# Fitting a nanobody to a DUF2442 domain

How can one binder satisfy a surface that is part oily and part polar? The target, a DUF2442 domain-containing protein from Gammaproteobacteria, presents aromatic and aliphatic side chains beside acidic residues and a stretch of backbone available for hydrogen bonding. A binder has to cover the nonpolar groups while leaving the polar ones with either a partner or access to water.

Target sequence: MPTPIKWRVNAVEVVGHLSLLVTFNDGTQGRVTIAPQWLTGVFADLQQPDMFKAVFVEHGAVTWENGLDLDPKSMYDAIAAHGHYNIV

Starting nanobody (VHH), 123 residues: QVQLVESGGGLVQAGGSLRLSCAASGRTSGINVMAWFRQAPGKEREFVAAVLLEVLTRYADSVKGRFTISRDNAKNTVFLQMNSLKPEDTAVYYCAAKREPELSGDEGDYDYWGQGTQVTVSS

Structure prediction before any mutation:
């Protein structure tokens, strides 16, 4: 069996306001926060708790049904280096 | 004011991979979103992928899981890694950019456009 790509996401959990706990295939884990200014237009509804809670993993990326993705490699690099990622 | 130049297109067999690049030059400060669109012969140009802040991305459903958009944070360059290519991916691929920091799949929202690079996927 080929080794899973380590920087792809296998689990995500909402842990607070616009805050996620993200777990990668190699067990790396960290908190990710999103400043509300980046959730605009069709994505503005993600600032509502029940919309934000509807997050899931698809193709190794954190995803919402409205089409917003978080790039797993960018998150992995930040979390591996610093333990967290604040998207500001 | 802003020039976008695509590269990396070519002929590839189905199941293969290509990596497209787009370099922005000119007055690039304040370019917040970069994107890829494509146009197959006889069809309307369609959205492929967009990136904001290197981490906020949006993909067309037809390419999710196969294509990855990325942006070099220090450079004015965006990439499209295309894996598991299919004949229906055959198109001219266009780089686009805009200053408004909103991920958009609507070509009308993009201010700057490249000349395109041909991708041909043979069976």
């Amino acid at each position: 069996m080929p080794t899973p790509i380590k920087w792809r996401v296998n689990a995500v959990e909402v842990v607070g306001h616009l805050s996620l706990l993200v777990t990668f295939n190699d067990g790396t884990q960290g908190r990710v926060t999103i400043a509300p200014q980046w959730l605009t237009g069709v994505f503005a509804d993600l600032q509502q708790p029940d919309m934000f809670k509807a997050v899931f993993v698809e193709h190794g990326a954190v995803t919402w049904e409205n089409g917003l993705d978080l790039d797993p490699k960018s998150m992995y690099d930040a979390i591996a280096a610093h333990g967290h990622y604040n998207i500001v | 004011q802003v020039q976008l130049v695509e590269s990396g297109g070519g002929l590839v067999q189905a199941g293969g991979s290509l990596r497209l690049s787009c370099a922005a030059s000119g007055r690039t400060s304040g370019i917040n979103v970069m994107a890829w669109f494509r146009q197959a012969p006889g069809k309307e140009r369609e959205f492929v992928a967009a990136v904001l802040l290197e981490v906020l991305t949006r993909y067309a459903d037809s390419v999710k899981g196969r294509f990855t958009i990325s942006r070099d944070n220090a450079k004015n360059t965006v990439f499209l890694q295309m894996n598991s290519l299919k004949p229906e991916d055959t198109a001219v691929y266009y780089c686009a950019a805009k200053r408004e920091p909103e991920l958009s799949g609507d070509e009308g929202d993009y201010d700057y456009w490249g000349q395109g690079t041909q991708v041909t996927v043979s069976s």

Residues are numbered sequentially along each chain, not by an antibody numbering scheme. Every structure here is computed, and every gain or loss in binding is a prediction rather than a measurement.

The starting nanobody binds mainly through CDR2 in the model. Its V55 and T57 form backbone-to-backbone hydrogen bonds with target D71 and D69, much as neighboring strands pair in a sheet, and its E54 makes a backbone hydrogen bond to target S74. Binder L52, L53, L56 and P101 gather around the target's helical W38, while binder R58 and L103 lie against target F43. Each variant is built on, and compared with, the highest-ranking design up to that point, called the incumbent. All mutations are in the binder.

1. L56->A in CDR2, together with L103->F in CDR3, is predicted to weaken binding greatly. In the incumbent, L56 touches target W38 and L68, and L103 rests on target F43. The model cannot place the variant reliably, so there are no new contacts to read. Alanine may leave a gap and phenylalanine may crowd its neighbors, but the pair does not reveal which mutation matters.

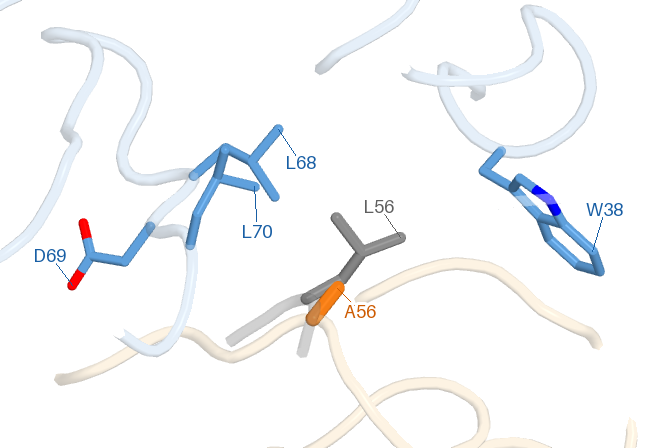
L56->A near target W38, L68, D69 and L70, with the variant overlaid on the earlier design's pose; in the close-ups the old side chain is gray, the new one orange and the target's residues blue. Each close-up shows one of several predicted models, with close polar atoms joined by dashes; the text goes by what most predictions agree on, which may be fewer bonds.

2. With L103->D, the nanobody is far less likely to bind, by the model. The leucine's contact with target F43 gives way to no dependable binding arrangement. Aspartate is shorter, charged and costly to strip of water, which plausibly makes it a poor partner for a phenyl ring.

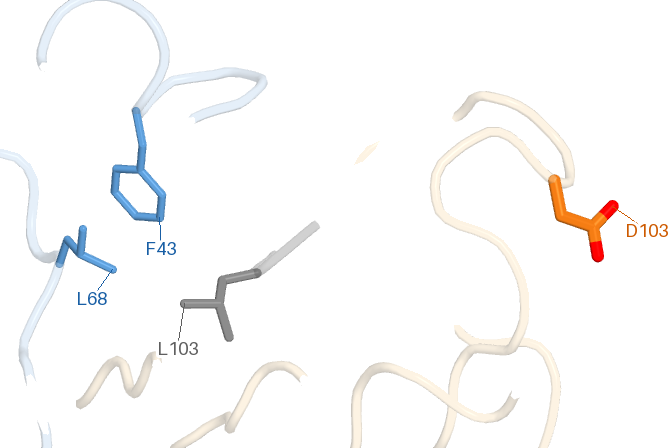
L103->D near target F43 and L68, with the variant overlaid on the earlier design's pose.

3. T57->K, in CDR2, makes predicted affinity fall sharply. The threonine pairs its backbone with target D69, whereas the lysine variant has no trustworthy placement. A positive charge might seem suited to the neighborhood of target D69 and D71, but nearby opposite charges do not guarantee a salt bridge. The contacts leave the cause of the loss open.

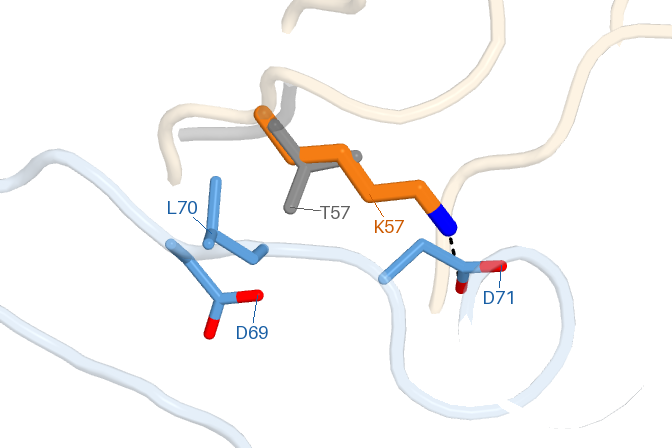
T57->K beside target D69, L70 and D71.

4. T57->L is predicted to strengthen binding. Leucine keeps the backbone hydrogen bond to target D69 and adds close contact with both D69 and D71. Elsewhere, the binder's framework residue K64 gains a salt bridge to D69. Even an acidic stretch has carbon atoms to lean on, and leucine probably covers them better than the shorter threonine without disturbing the backbone pairing. This variant becomes the incumbent.

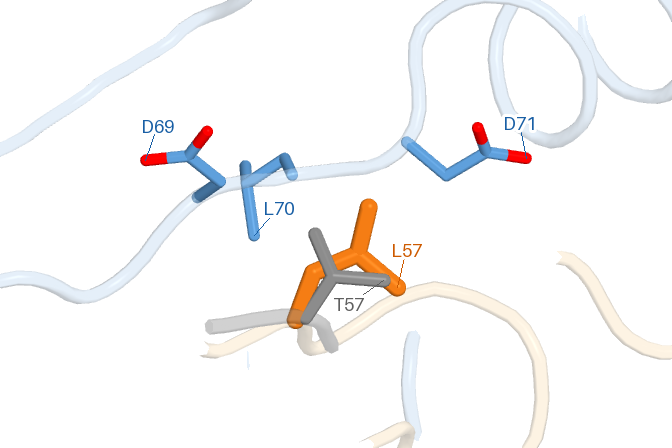
T57->L beside target D69, L70 and D71.

5. V55->L, in CDR2, ranks far lower. Valine sits among target L70, S74, Y85 and I87. Leucine retains the backbone bond to target D71 and most of those neighbors, but exchanges S74 for side-chain contact with D71 and M75, while binder L56 loses its hold on target W38. The likely reading is that this niche fits valine closely, so that even one extra carbon shifts the loop.

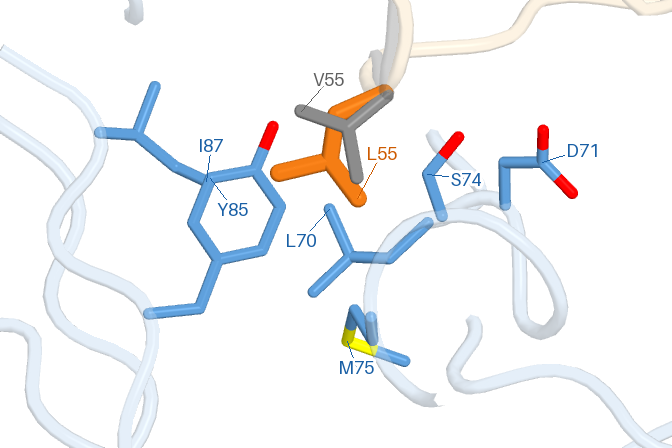
V55->L among target L70, D71, S74, M75, Y85 and I87.

6. Combining L52->N and L57->I, both in CDR2, sends predicted affinity steeply down. The incumbent's L52 touches target W38 and its L57 lies along target D69 and D71, but the variant's position is too uncertain to assign contacts. Asparagine puts a polar amide where a hydrocarbon met the tryptophan, and isoleucine moves a branch next to the paired backbone. Either could be responsible.

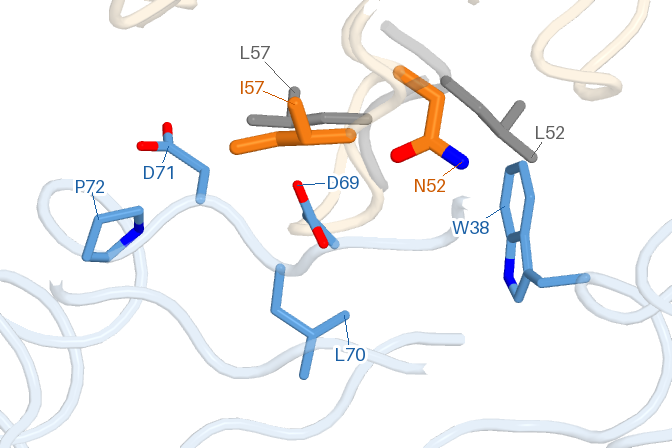
L52->N and L57->I with target W38, D69, L70, D71 and P72.

7. L56->I is predicted to weaken binding. Both side chains reach target W38 and L68, so the contacts do not explain the difference. Because the two residues are isomers, shape is the natural suspect: leucine branches farther from the backbone and may fit these neighbors more comfortably.

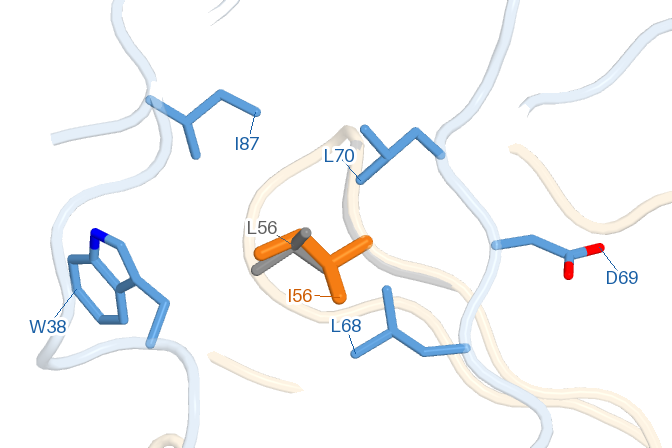
L56->I near target W38, L68, D69, L70 and I87.

8. A variant carrying L57->F and L103->Y is much less likely to bind, by the model. The leucines meet target D69 and D71 at one position and target F43 at the other, and with both replaced no reliable complex emerges. Each mutation introduces a larger, rigid ring that may be hard to accommodate, although their effects cannot be separated.

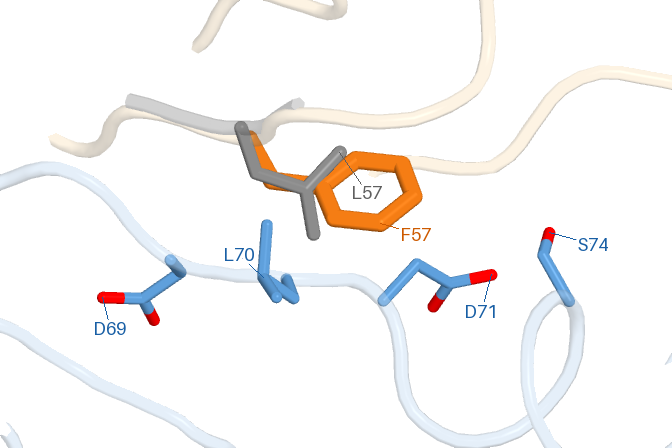
L57->F near target D69, L70, D71 and S74, with the variant overlaid on the earlier design's pose.

9. With N32->Y in CDR1 and R58->T in CDR2, predicted affinity rises. N32 has no consistent contact with the target, whereas tyrosine reaches target W38 and adds an aromatic surface to the group around it. Threonine keeps the arginine's contact with target F43 and forms a hydrogen bond to the backbone of target G67. Binder E102 also comes to rest against target T40. Both mutations make chemical sense, but the credit belongs to the pair, which is carried forward in the new incumbent.

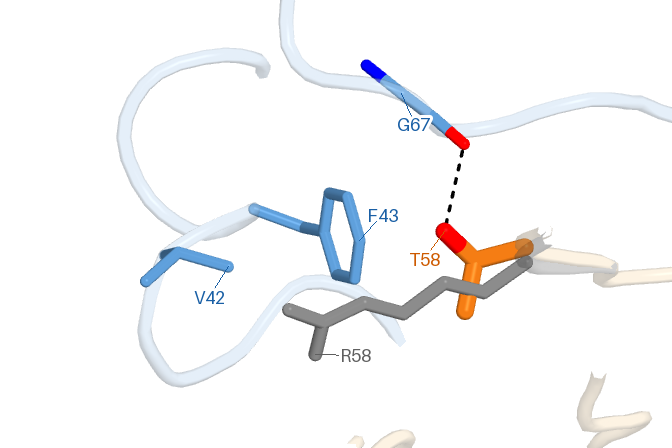
R58->T near target V42, F43 and G67.

10. E54->D, in CDR2, ranks lower. Aspartate preserves the backbone hydrogen bond to target S74 and even adds a hydrogen bond to target Y85, so the contacts offer no reason for the decline. The shorter side chain may hold the same charge in a less comfortable position. An added hydrogen bond need not be a net gain, since its partners must first give up bonds to water.

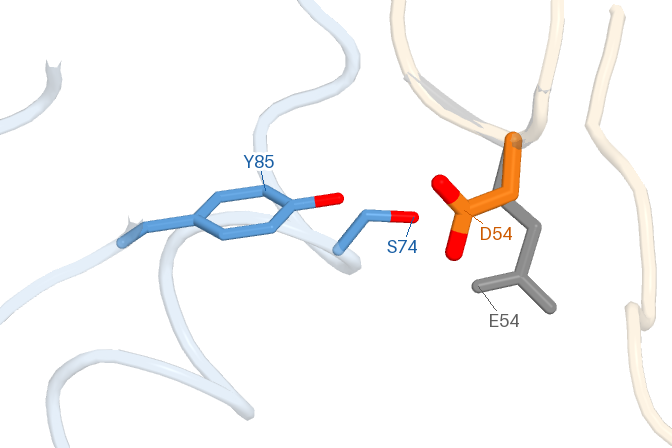
E54->D beside target S74 and Y85.

11. Making L53->K in CDR2 lowers predicted affinity. Lysine still touches target W38, as leucine does, and it adds a hydrogen bond to the backbone of target V88. That bond apparently does not repay the cost of replacing a compact hydrophobic group with a flexible, charged one next to the tryptophan.

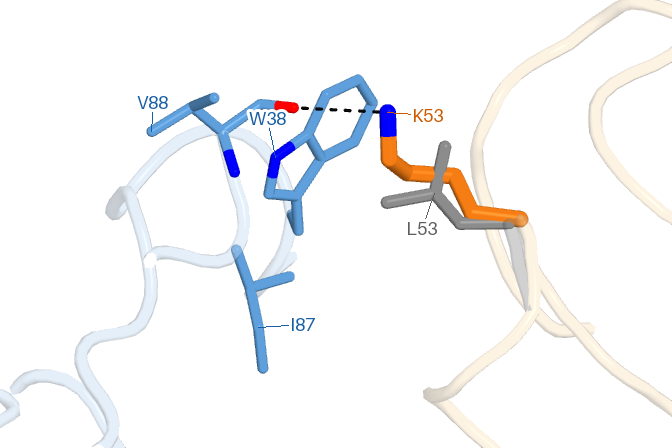
L53->K near target W38, I87 and V88.

12. L56->R with T58->H is predicted to weaken binding severely. In the incumbent, L56 touches target W38 and L68, while T58 touches target F43 and bonds to the backbone of G67. The model finds no convincing way to dock the variant. Arginine brings charge into a nonpolar spot and histidine replaces a small hydroxyl-bearing group with a ring, so there are plausible objections to each.

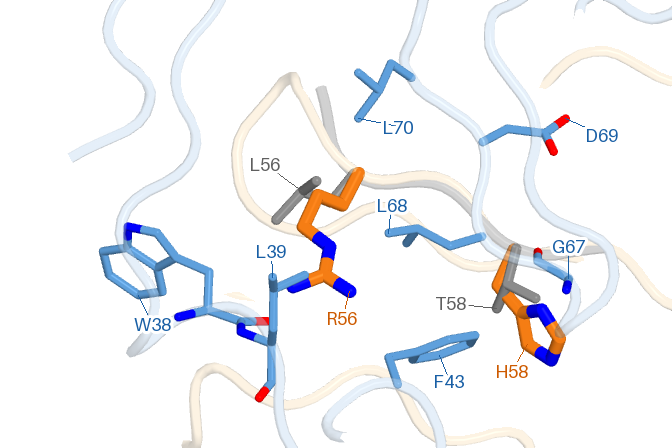
L56->R and T58->H near target W38, L39, F43, G67, L68, D69 and L70, with the variant overlaid on the earlier design's pose.

13. P101->G, in CDR3, makes the nanobody more likely to bind, by the model. Proline lies against target W38, while glycine only grazes W38 and T40. The gains appear elsewhere: binder E102 forms a hydrogen bond to target T40, and binder E54 forms one to target Y85. Glycine allows backbone angles that proline forbids, which may let CDR3 settle and present its glutamate better. This variant takes over as the incumbent.

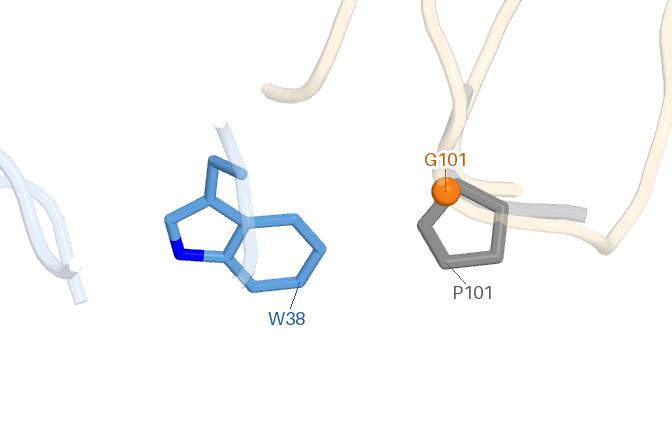
P101->G beside target W38.

14. After V55->R, predicted affinity drops a long way. Valine bonds through its backbone to target D71 and nestles against S74, Y85 and I87, but the arginine variant cannot be positioned with any certainty. A long, charged side chain is probably both too large and too polar for this niche.

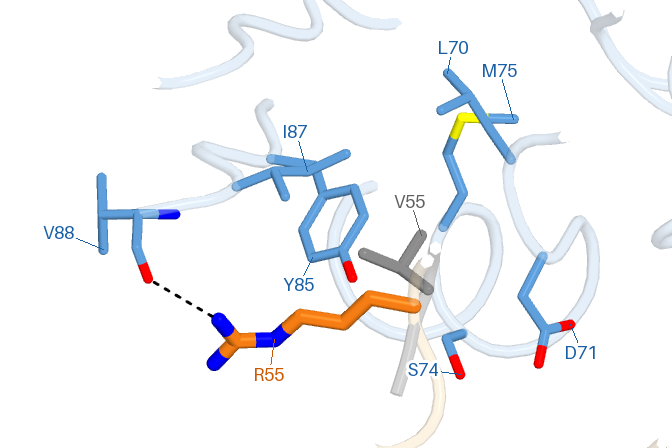
V55->R among target L70, D71, S74, M75, Y85, I87 and V88.

15. T58->K ranks far below the incumbent. Lysine still touches target F43, but the hydrogen bond to the backbone of target G67 disappears, and binder E102 loses both its bond and its close contact with target T40. Reaching F43 is evidently not enough, and the short reach of threonine's hydroxyl seems to suit G67. This supports a role for T58 in variant 9, without showing what Y32 contributes there.

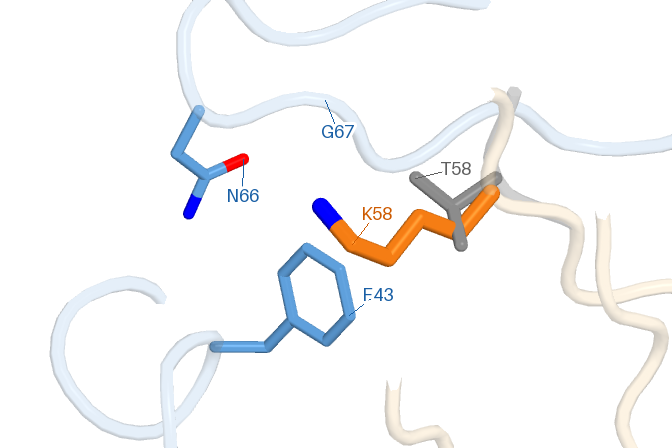
T58->K near target F43, N66 and G67.

16. V55->N is predicted to weaken binding markedly. Asparagine keeps the backbone bond to target D71, still touches Y85 and I87, and forms its own hydrogen bond to Y85. However, it loses contact with target S74, binder E54 loses its bonds to S74 and Y85, and binder E102 loses its bond to target T40. Asparagine is close to valine in size, so together with the leucine and arginine variants this suggests that the niche needs a side chain that is both small and nonpolar.

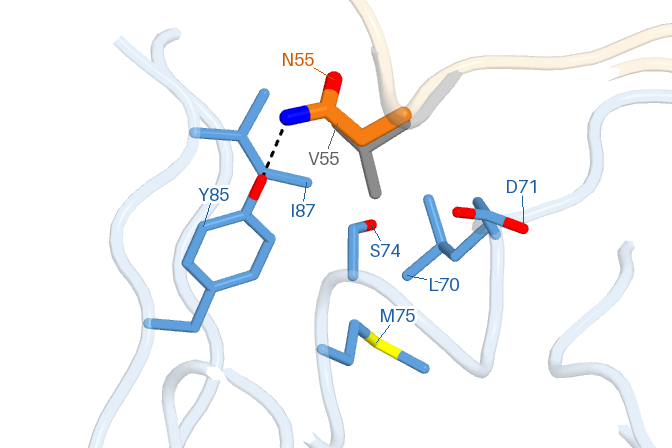
V55->N among target L70, D71, S74, M75, Y85 and I87.

17. With Y59->K in CDR2, the design is less likely to bind, by the model. The incumbent's tyrosine rests against target D69, whereas lysine merely brushes G67 and D69 and forms no salt bridge. The bond between binder E54 and target Y85 is also lost. The broad ring seems to offer more here than a mobile positive charge.

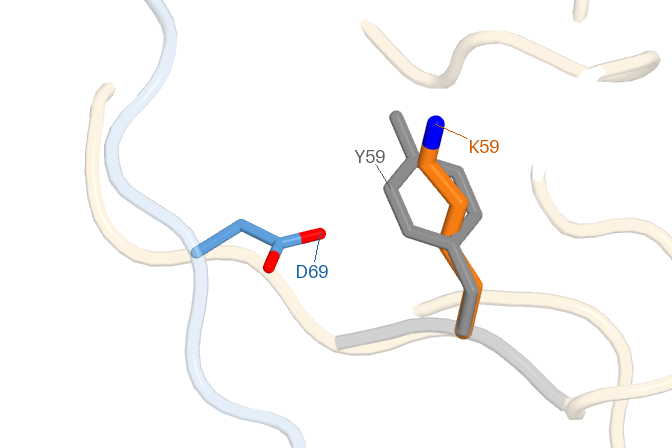
Y59->K beside target D69.

18. Y32->L and L52->I together bring a large fall in predicted affinity. Both positions touch target W38 before and after. Binder K64 gains a hydrogen bond to target T63, and binder E54 loses its bond to target Y85, but these shifts hardly account for so large a change. The fit around the tryptophan may depend on shape as well as hydrophobicity, though neither mutation can be singled out.

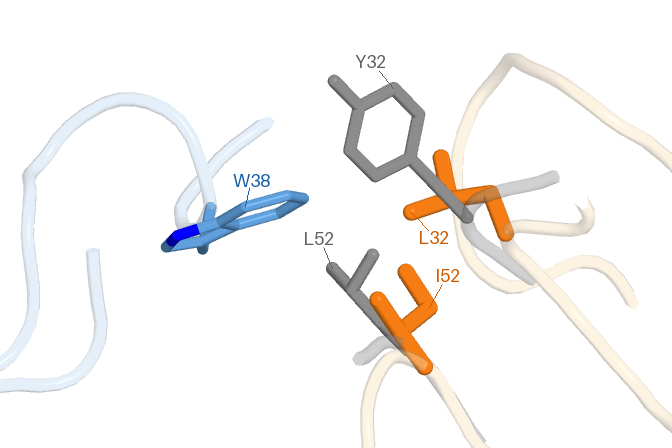
Y32->L and L52->I around target W38.

19. L57->N paired with G101->V ranks lower. Asparagine keeps the backbone bond and close contact with target D69, and replaces leucine's contact with D71 by a hydrogen bond. Valine makes fuller contact with target W38 than glycine does, yet binder E102 loses both its bond and its contact with target T40. That pattern fits the idea that glycine helps position E102, but the asparagine may share the blame.

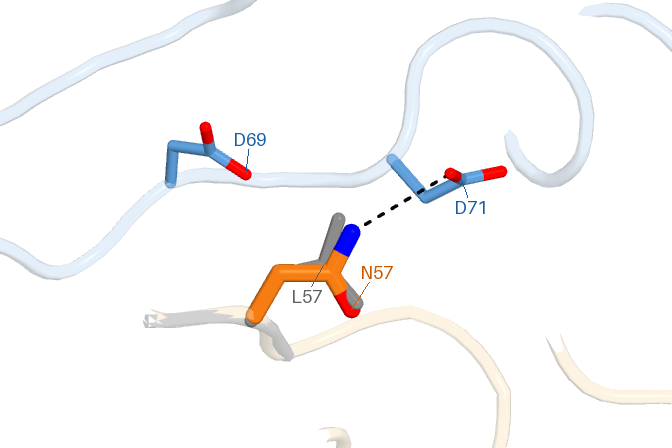
L57->N beside target D69 and D71.

The best design overall is variant 13, which carries N32->Y, T57->L, R58->T and P101->G. It ranks far above the starting nanobody, and its interface is predicted with confidence.

Final sequence: QVQLVESGGGLVQAGGSLRLSCAASGRTSGIYVMAWFRQAPGKEREFVAAVLLEVLLTYADSVKGRFTISRDNAKNTVFLQMNSLKPEDTAVYYCAAKREGELSGDEGDYDYWGQGTQVTVSS

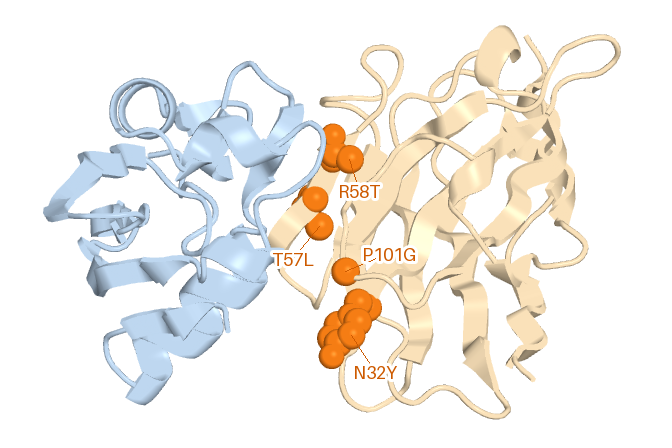
The whole final complex, with the target pale blue, the binder pale orange and the side chains that differ from the start shown as orange spheres.

For this target, the predictions favor a CDR2 that pairs its backbone with target D69 and D71 through binder positions 57 and 55. Position 55 does best with a small, nonpolar valine against target S74, Y85 and I87, and position 57 with a leucine lying along the aspartates. Target W38 is best surrounded by binder Y32, L52, L53 and L56, and target F43 by binder L103 and T58, whose small polar side chain also reaches the backbone of target G67.

Around this core, the favored design keeps glutamate at binder position 54 for target S74 and Y85, and tyrosine at 59 against target D69. Framework K64 supplies salt bridges to target E58 and D69, and glycine at 101 appears to free binder E102 to engage target T40 and G41.

The predictions argue against added bulk or polarity at position 55, charge at 53 or 103, and lysine at 57, 58 or 59, despite the acids nearby. They also caution against treating similar residues as interchangeable, as with isoleucine at 56 or aspartate at 54. A new hydrogen bond looks worthwhile only when the surrounding fit survives it.